# Editing a nanobody against a rhodanese domain-containing protein

The target was a rhodanese domain-containing protein.

Target sequence: MIPAIIVGTLAAAAAYTFTGDNLVSSKEAKKLIRSGKIKKVIDVRTITEYRAGHYRGAIHIPVSKINRKTTTELPKKGLLVYCNTGQRARFAAEKLEELGFEDVYYIAGHYSSLK

Starting nanobody: QVQLQESGGGLVQAGGSLRLSCAASGNVFSIRLMGWYRQAPGKERELVASITSDGRIYYADSVKGRFTISRDNAKNTVYLQMNSLKPEDTAVYYCAAKLWRSGPYTEDDPGRNFYWGQGTQVTVSS

A model of the two together, with the target as the first chain:
């Protein structure tokens, strides 16, 4: 019973992560960064995770703190969002679009895949 | 592919009201997010209001309390009720829709999931 519940929860989280509209592979994300189409990379993890290591130059906005006030300095287009697995990143990317940001993408993996 | 048709713009005196409509046709079942943007002469286009397919709503501070976005799912139409209009609301208003992408992003298919209407003029006179 417990293992079946845990497996179901992980499958739901994976389904959410991998069906998001804004998902890009790490390979495509690196191309978008190199071409200048990504203006800012956003780390939506906790402060503790961010301080333990993050993508160089990433802007830190924990997913729970994404709102109009915390995003006022972001460019209107060209955002790449990451967390550790992509679940929080998908949620953040969709929230940013609701706030009017365009060309918002996320990866379903760790920021080390962007190096 | 989605087509968006705005209507309801026009000339109105300050303090007046207008209701904009945006009828969506085509692949409407894939629409994830719709919104109203506006662009005044010499200014950048800005988001006015947005609504998700599951009903989450956002308003720009400049219109909060005066404008109301709503959706009629049976007609695939989004409305913007604009009350207490001010001269600074004068702009071309654009309907926009973002669709669920049918596959992962590549440069060969970079942005076919975001669609704009042609715009409708709103002019608020003093």
């Amino acid at each position: 019973m417990i293992p079946a519940i845990i497996v179901g929860t992980l499958a739901a989280a994976a389904a959410y992560t991998f069906t998001g509209d804004n998902l890009v592979s790490s390979k495509e994300a690196k191309k978008l960064i190199r071409s200048g189409k990504i203006k800012k990379v956003i780390d939506v993890r906790t402060i503790t995770e961010y301080r333990a290591g993050h993508y160089r130059g990433a802007i830190h906005i924990p997913v729970s703190k994404i709102n109009r006030k915390t995003t006022t300095e972001l460019p209107k287009k060209g955002l790449l969002v990451y967390c550790n697995t992509g679940q929080r990143a998908r949620f953040a990317a969709e929230k940013l679009e609701e706030l009017g940001f365009e060309d918002v993408y996320y990866i379903a993996g760790h920021y080390s895949s962007l190096k | 592919q989605v087509q968006l048709q705005e209507s309801g713009g026009g000339l109105v005196q300050a303090g007046g009201s207008l209701r904009l409509s945006c009828a969506a046709s085509g692949n409407v079942f894939s629409i994830r997010l719709m919104g109203w943007y506006r662009q005044a002469p010499g200014k950048e286009r800005e988001l006015v209001a947005s609504i998700t397919s599951d009903g989450r709503i956002y308003y720009a501070d400049s219109v909060k309390g005066r404008f109301t976005i709503s959706r009629d799912n049976a007609k695939n139409t989004v409305y913007l009720q604009m009350n207490s209009l001010k001269p600074e609301d004068t702009a071309v208003y654009y309907c926009a829709a973002k669709l669920w992408r049918s596959g992962p992003y590549t440069e060969d298919d970079p942005g076919r999931n975001f669609y704009w209407g042609q715009g409708t003029q709103v002019t608020v006179s003093s």

All structures and outcomes here came from computed predictions, not from measurements.

## CDR2 and the end of a target helix

The first variant changed Y to R at position 58 of the binder, and predicted binding was reduced. Y58, in CDR2, had rested against the target's L99 at the end of a helix, whereas the arginine version could not be placed reliably on the target. The target's R68 lay nearby, so a long, positive side chain may have been unwelcome. The starting design remained the template, the best design so far on which each new edit was made.

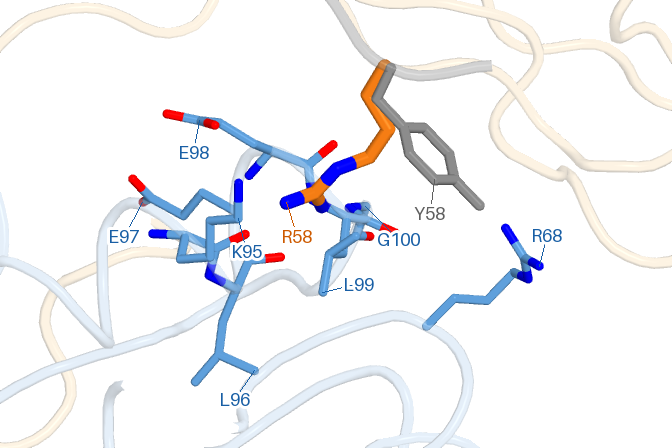
Y to R at position 58 near the target's R68, E98 and L99, with the old side chain in gray, the new one in orange and target residues in blue. The close-ups each come from a single predicted structure, whose polar contacts are dashed; the description keeps to bonds found in a majority of the models.

Next came S to A at position 50, which was predicted to impair binding. The binder's S50 had formed a hydrogen bond with the backbone of the target's E98, and with alanine no dependable complex emerged. Alanine is serine without its hydroxyl, which suggests that this small polar group helped hold CDR2 in place. The serine stayed.

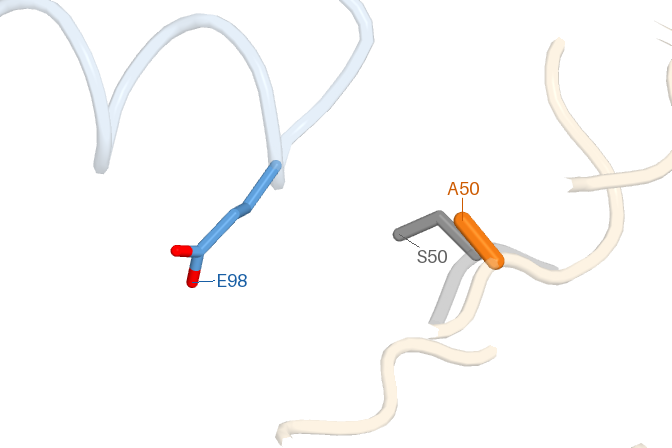
S to A at position 50, beside the target's E98.

## CDR3 and the stretch from target D21 to E28

Changing E to D at position 107 was predicted to improve binding. In CDR3, E107 had only grazed the target's E28, K31 and K37. The shorter D107 sat close to E28, a pairing of like charges that does not explain the gain.

The benefit may have come from the loop settling differently. The binder's R101 gained hydrogen bonds to the target backbone at D21 and L23, while its W100 left the target's D21 and its Y105 left the target's L32 and Y105 (both chains had a tyrosine with that number). This variant became the template.

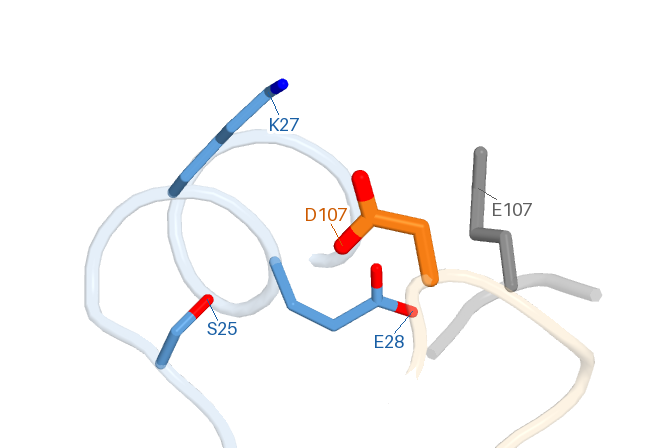
E to D at position 107, with the target's S25, K27 and E28.

One variant combined R to Y at position 101 with Y to L at position 105, and it underperformed badly in silico. In the template, R101 had lain against the target's D21 and made those backbone hydrogen bonds, while the binder's Y105 had covered the target's L23, V24 and E28. The variant had no trustworthy modelled arrangement. Tyrosine cannot reproduce arginine's fan of hydrogen-bond donors, but either edit could have been responsible, and both were dropped.

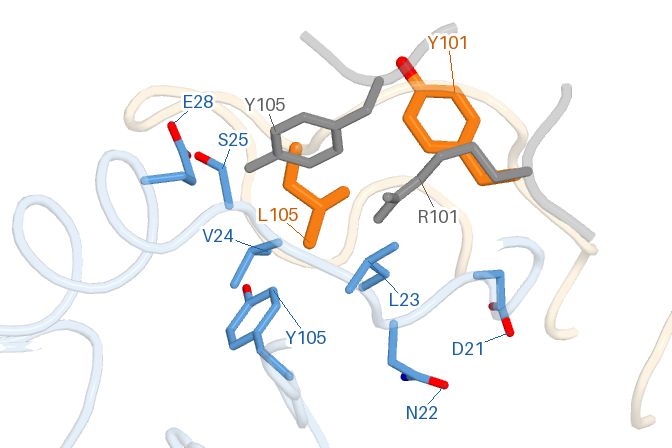
R to Y at position 101 and Y to L at position 105, with the target's D21, L23, V24 and E28.

With G to D at position 111, predicted binding was sharply reduced. The binder's G111 had made no consistent contact with the target, and the variant's position was uncertain, so the contacts offer no explanation. Perhaps CDR3 could not accommodate another negative charge while facing an acidic surface. The template kept its glycine.

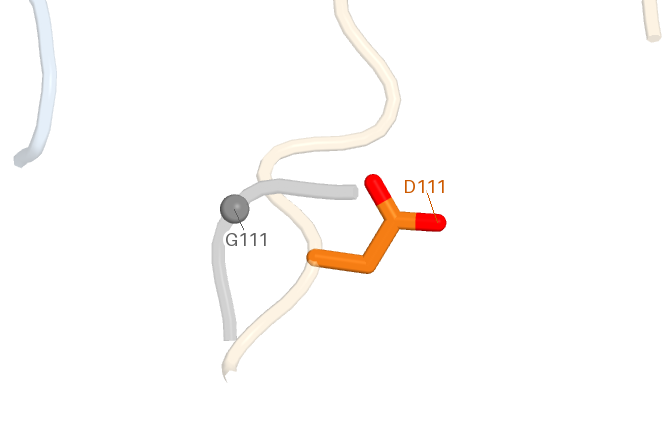
G to D at position 111, with no target residue near enough to be drawn.

## CDR2 beside target L99

The edit Y to N at position 58 was predicted to improve binding greatly. Where the tyrosine had leaned on the target's L99, asparagine only brushed E98 and L99. New contacts appeared over in CDR3, where D107 formed a hydrogen bond with the target's S25 and P110 settled against the target's E28.

Since arginine had fared worse than tyrosine here, a reasonable inference is that a small, neutral residue let the whole nanobody seat itself better. A residue that touches the target is not necessarily helping. N58 joined D107 in the template.

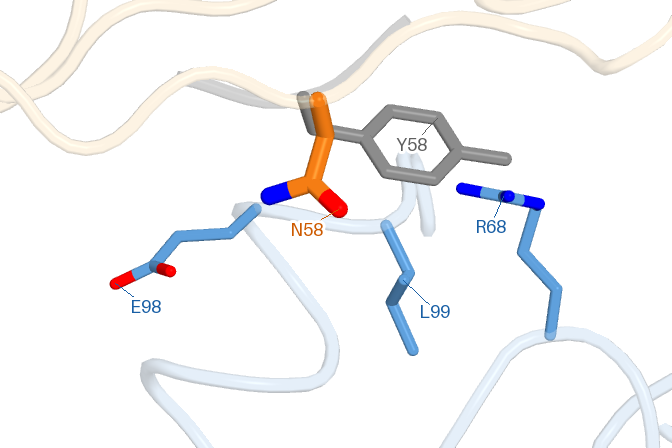
Y to N at position 58, with the target's R68, E98 and L99.

## CDR1 and CDR3 around target D21 and E97

Swapping R to F at position 101 was predicted to be very harmful. In this template, the binder's R101 had donated hydrogen bonds to the backbone of the target's G20 and D21 and had lain against D21. With phenylalanine, no convincing complex was found. A nonpolar ring offers neither hydrogen-bond donors nor a positive charge, and this target loop probably called for one or both. R101 was retained.

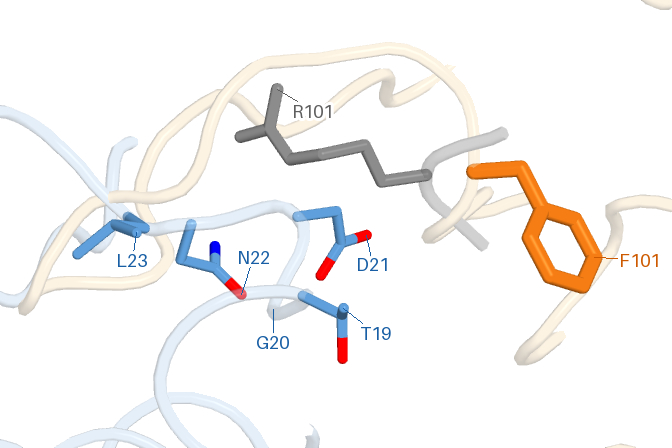
R to F at position 101, beside the target loop from T19 to L23.

Two CDR1 edits came together, R to K at position 32 and L to F at position 33, and the pair underperformed in silico. K32 preserved arginine's salt bridges to the target's D21 and E97 and added one to E94. F33 touched the target's E97, whereas leucine had touched both E97 and E98. Further away, the binder's Y105 lost a hydrogen bond and packing with the target's S25. An extra salt bridge was thus no guarantee of a gain, though the effects of the two edits could not be separated. Neither was kept.

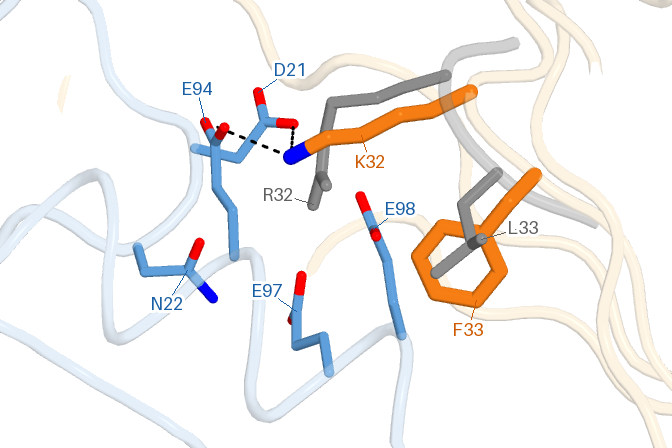
R to K at position 32 and L to F at position 33, with the target's D21, E94, E97 and E98.

Predicted binding was reduced by Y to I at position 105. The binder's tyrosine had stretched along the target's L23, V24 and S25, with hydrogen bonds to both the backbone and side chain of S25. Isoleucine instead met the target's V24 and Y105. The binder's R101 also lost its bond to the target's G20 backbone, and P110 came away from the target's E28. Isoleucine branches close to the backbone, and that shape may have shifted CDR3. The template was left as it was.

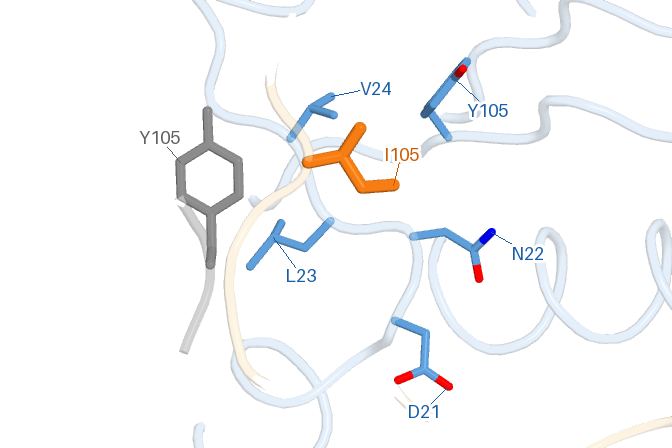
Y to I at binder position 105, with the target's L23, V24 and Y105.

A charge reversal, R to D at position 32, was predicted to impair binding severely. The binder's R32 had bridged the target's D21 and E97 while resting against E94, and the aspartate variant could not be positioned with any certainty. Putting an acid among these acidic residues probably turned attraction into repulsion. The edit was discarded.

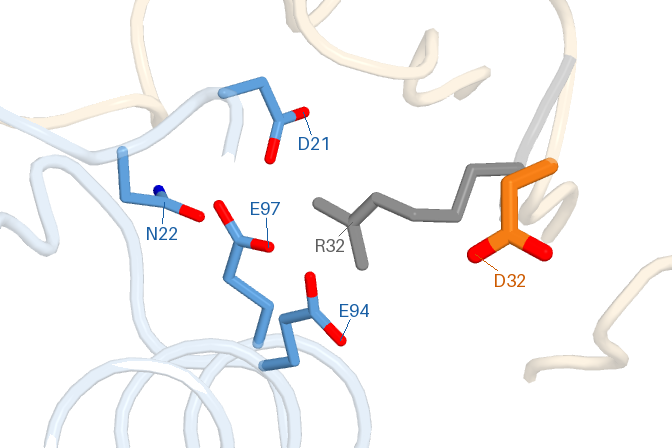
R to D at position 32, with the target's D21, N22, E94 and E97.

The variant with L to W at position 33 underperformed by a wide margin in silico. Leucine had fitted against the target's E97 and E98, whose side chains offer nonpolar stems beneath their charged tips. No reliable complex was modelled with tryptophan, whose double ring was plausibly too bulky for the space. L33 stayed.

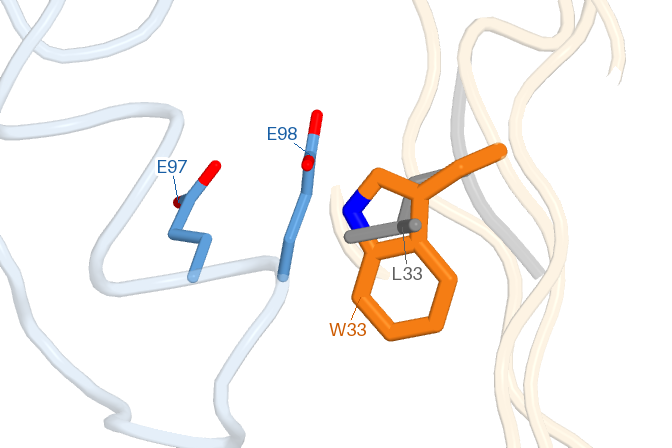
L to W at position 33, next to the target's E97 and E98.

## CDR3 along target F18 to S25

After Y to F at position 105, predicted binding was essentially unchanged. Phenylalanine still lay along the target's L23, V24 and S25, but without the hydroxyl it made no hydrogen bonds to S25. At the target's E28, the binder's D107 took over the contact from P110. The bonds to S25 therefore seemed dispensable. With nothing gained, the template kept tyrosine.

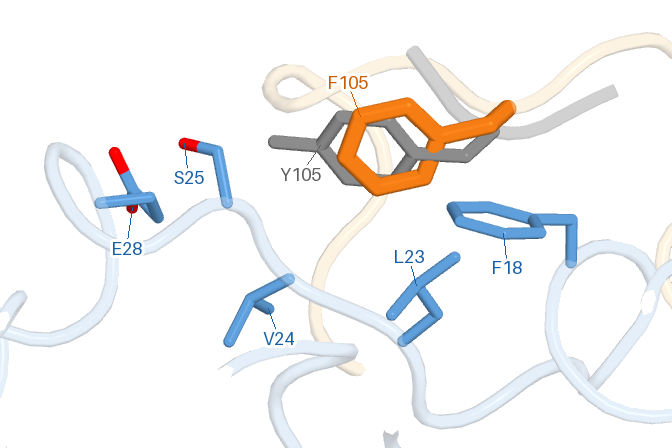
Y to F at position 105, with the target's L23, V24, S25 and E28.

The edit Y to S at position 105 was predicted to be harmless, though no more than that. Serine gave up the target's V24 and S25 but stayed against L23, made a backbone-to-backbone hydrogen bond with F18 and bonded to the backbone of G20. The binder's P110 again left the target's E28.

The new polar contacts may have compensated for the missing ring. Tyrosine, phenylalanine and serine all reached the target's L23 while isoleucine did not, which hints that this contact mattered more than size. Serine was not carried forward.

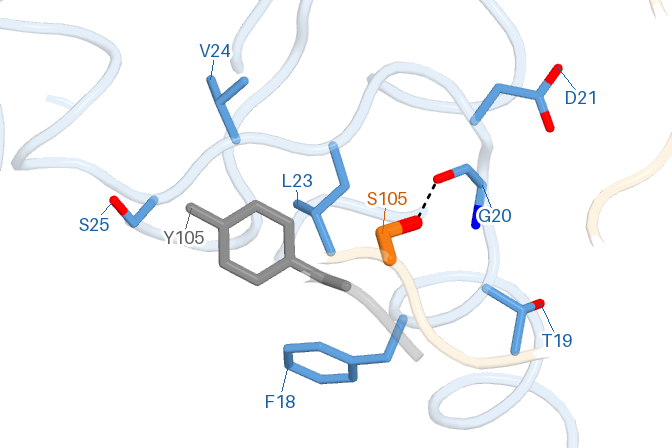
Y to S at position 105, with the target's F18, G20, L23, V24 and S25.

Together, W to R at position 100 and G to N at position 111 were predicted to be helpful. Neither position made firm contact before or after. W100 had skimmed the target's R90, and G111 had skimmed the target's D21 to V24 and Y105, while both new residues only grazed D21.

Elsewhere, the binder's R32 gained a hydrogen bond to the target's N22, and R101 traded its bond to the target's D21 backbone for one to the F18 backbone. The binder's Y105 lost its bond to the side chain of the target's S25, and D107 moved near the like-charged target E28 as P110 withdrew. Extra positive charge may have suited this acidic surface, but neither edit could be credited alone. Both entered the template.

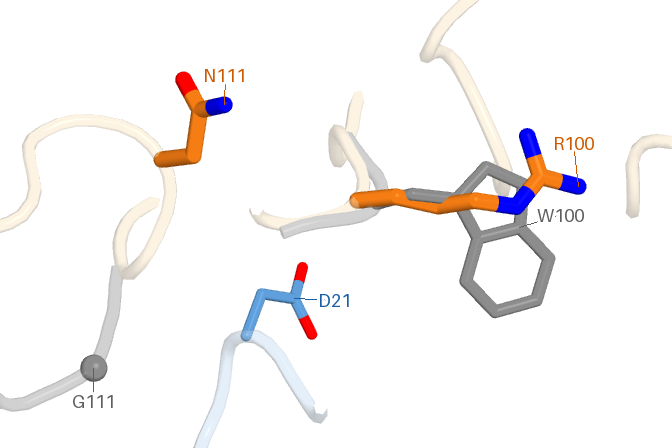
W to R at position 100 and G to N at position 111, with the target's D21.

Changing L to G at position 99 of the binder was predicted to impair binding. Leucine and glycine each made only glancing contact with the target's D21, but their neighbors rearranged. The binder's K98 lost its salt bridge to D21, R101 lost its contacts with the target's F18 and T19, and R100 approached the positive target residue R90. New contacts from R32 and the R101 backbone to D21 apparently did not make up for this. Leucine may have braced CDR3 in a way that flexible glycine could not, and it was retained.

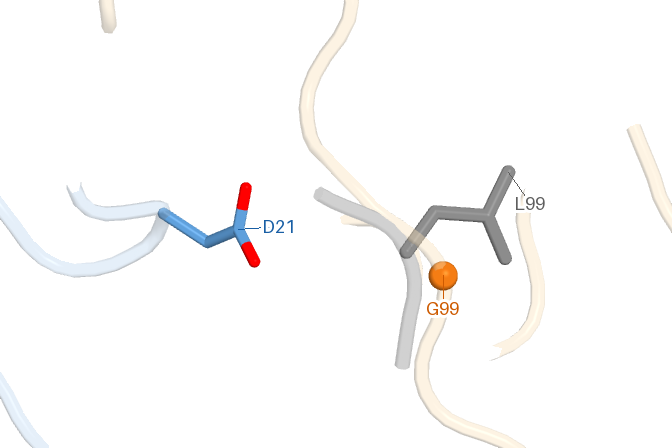
L to G at binder position 99, with the target's D21.

## CDR1 against target E97 and E98

With L to G at position 33, predicted binding was greatly reduced. Glycine removed the side chain that had rested on the target's E97 and E98, and the variant found no well-defined place on the target. Taken with the tryptophan result, this suggests a space that needed filling but had limited room. The leucine remained.

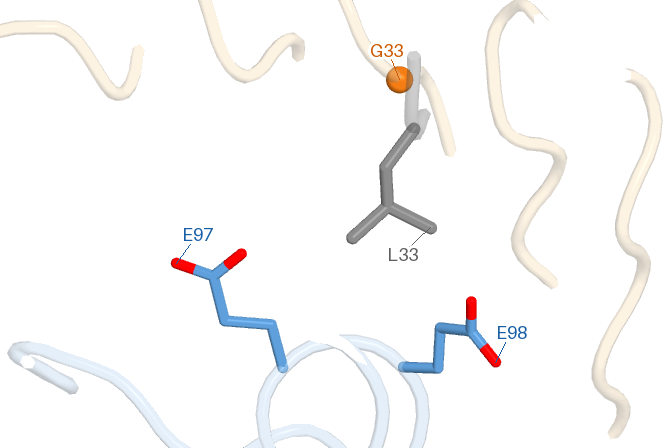
L to G at position 33, beside the target's E97 and E98.

## The whole interface

The best design carried E to D at position 107, Y to N at position 58, W to R at position 100 and G to N at position 111. It far outperformed the starting nanobody in silico, and its interface was predicted with confidence.

Final sequence: QVQLQESGGGLVQAGGSLRLSCAASGNVFSIRLMGWYRQAPGKERELVASITSDGRINYADSVKGRFTISRDNAKNTVYLQMNSLKPEDTAVYYCAAKLRRSGPYTDDDPNRNFYWGQGTQVTVSS

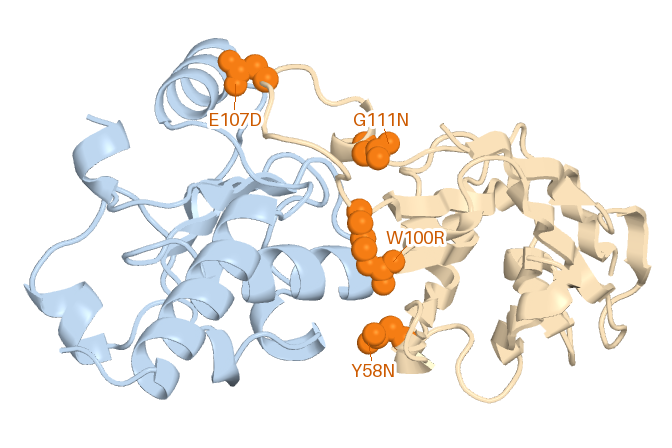
The whole final complex, with the target in pale blue, the binder in pale orange and the side chains that differ from the start as orange spheres.

Against this target, the predictions favored positive side chains facing an acidic patch. The binder's R32 and K98 both paired with the target's D21 and E97, R56 paired with the target's E98, and R101 bonded to the target backbone at F18 and G20. They also favored a medium-sized nonpolar residue at position 33 and a serine hydroxyl at position 50. The framework added contacts that no edit tested, including Y37 and L47 against the target's G100, and R45 and W116 against its E102.

Around that core, the preferred residues were a small, neutral asparagine at position 58, the shorter acid at 107, leucine at 99, and R100 with N111 as a pair. Binder position 105 accepted tyrosine, phenylalanine or serine, each of which reached the target's L23. The predictions argued against aspartate at positions 32 and 111, an aromatic ring at 101, arginine at 58, alanine at 50, isoleucine at 105, glycine at 99, and either extreme of size at 33.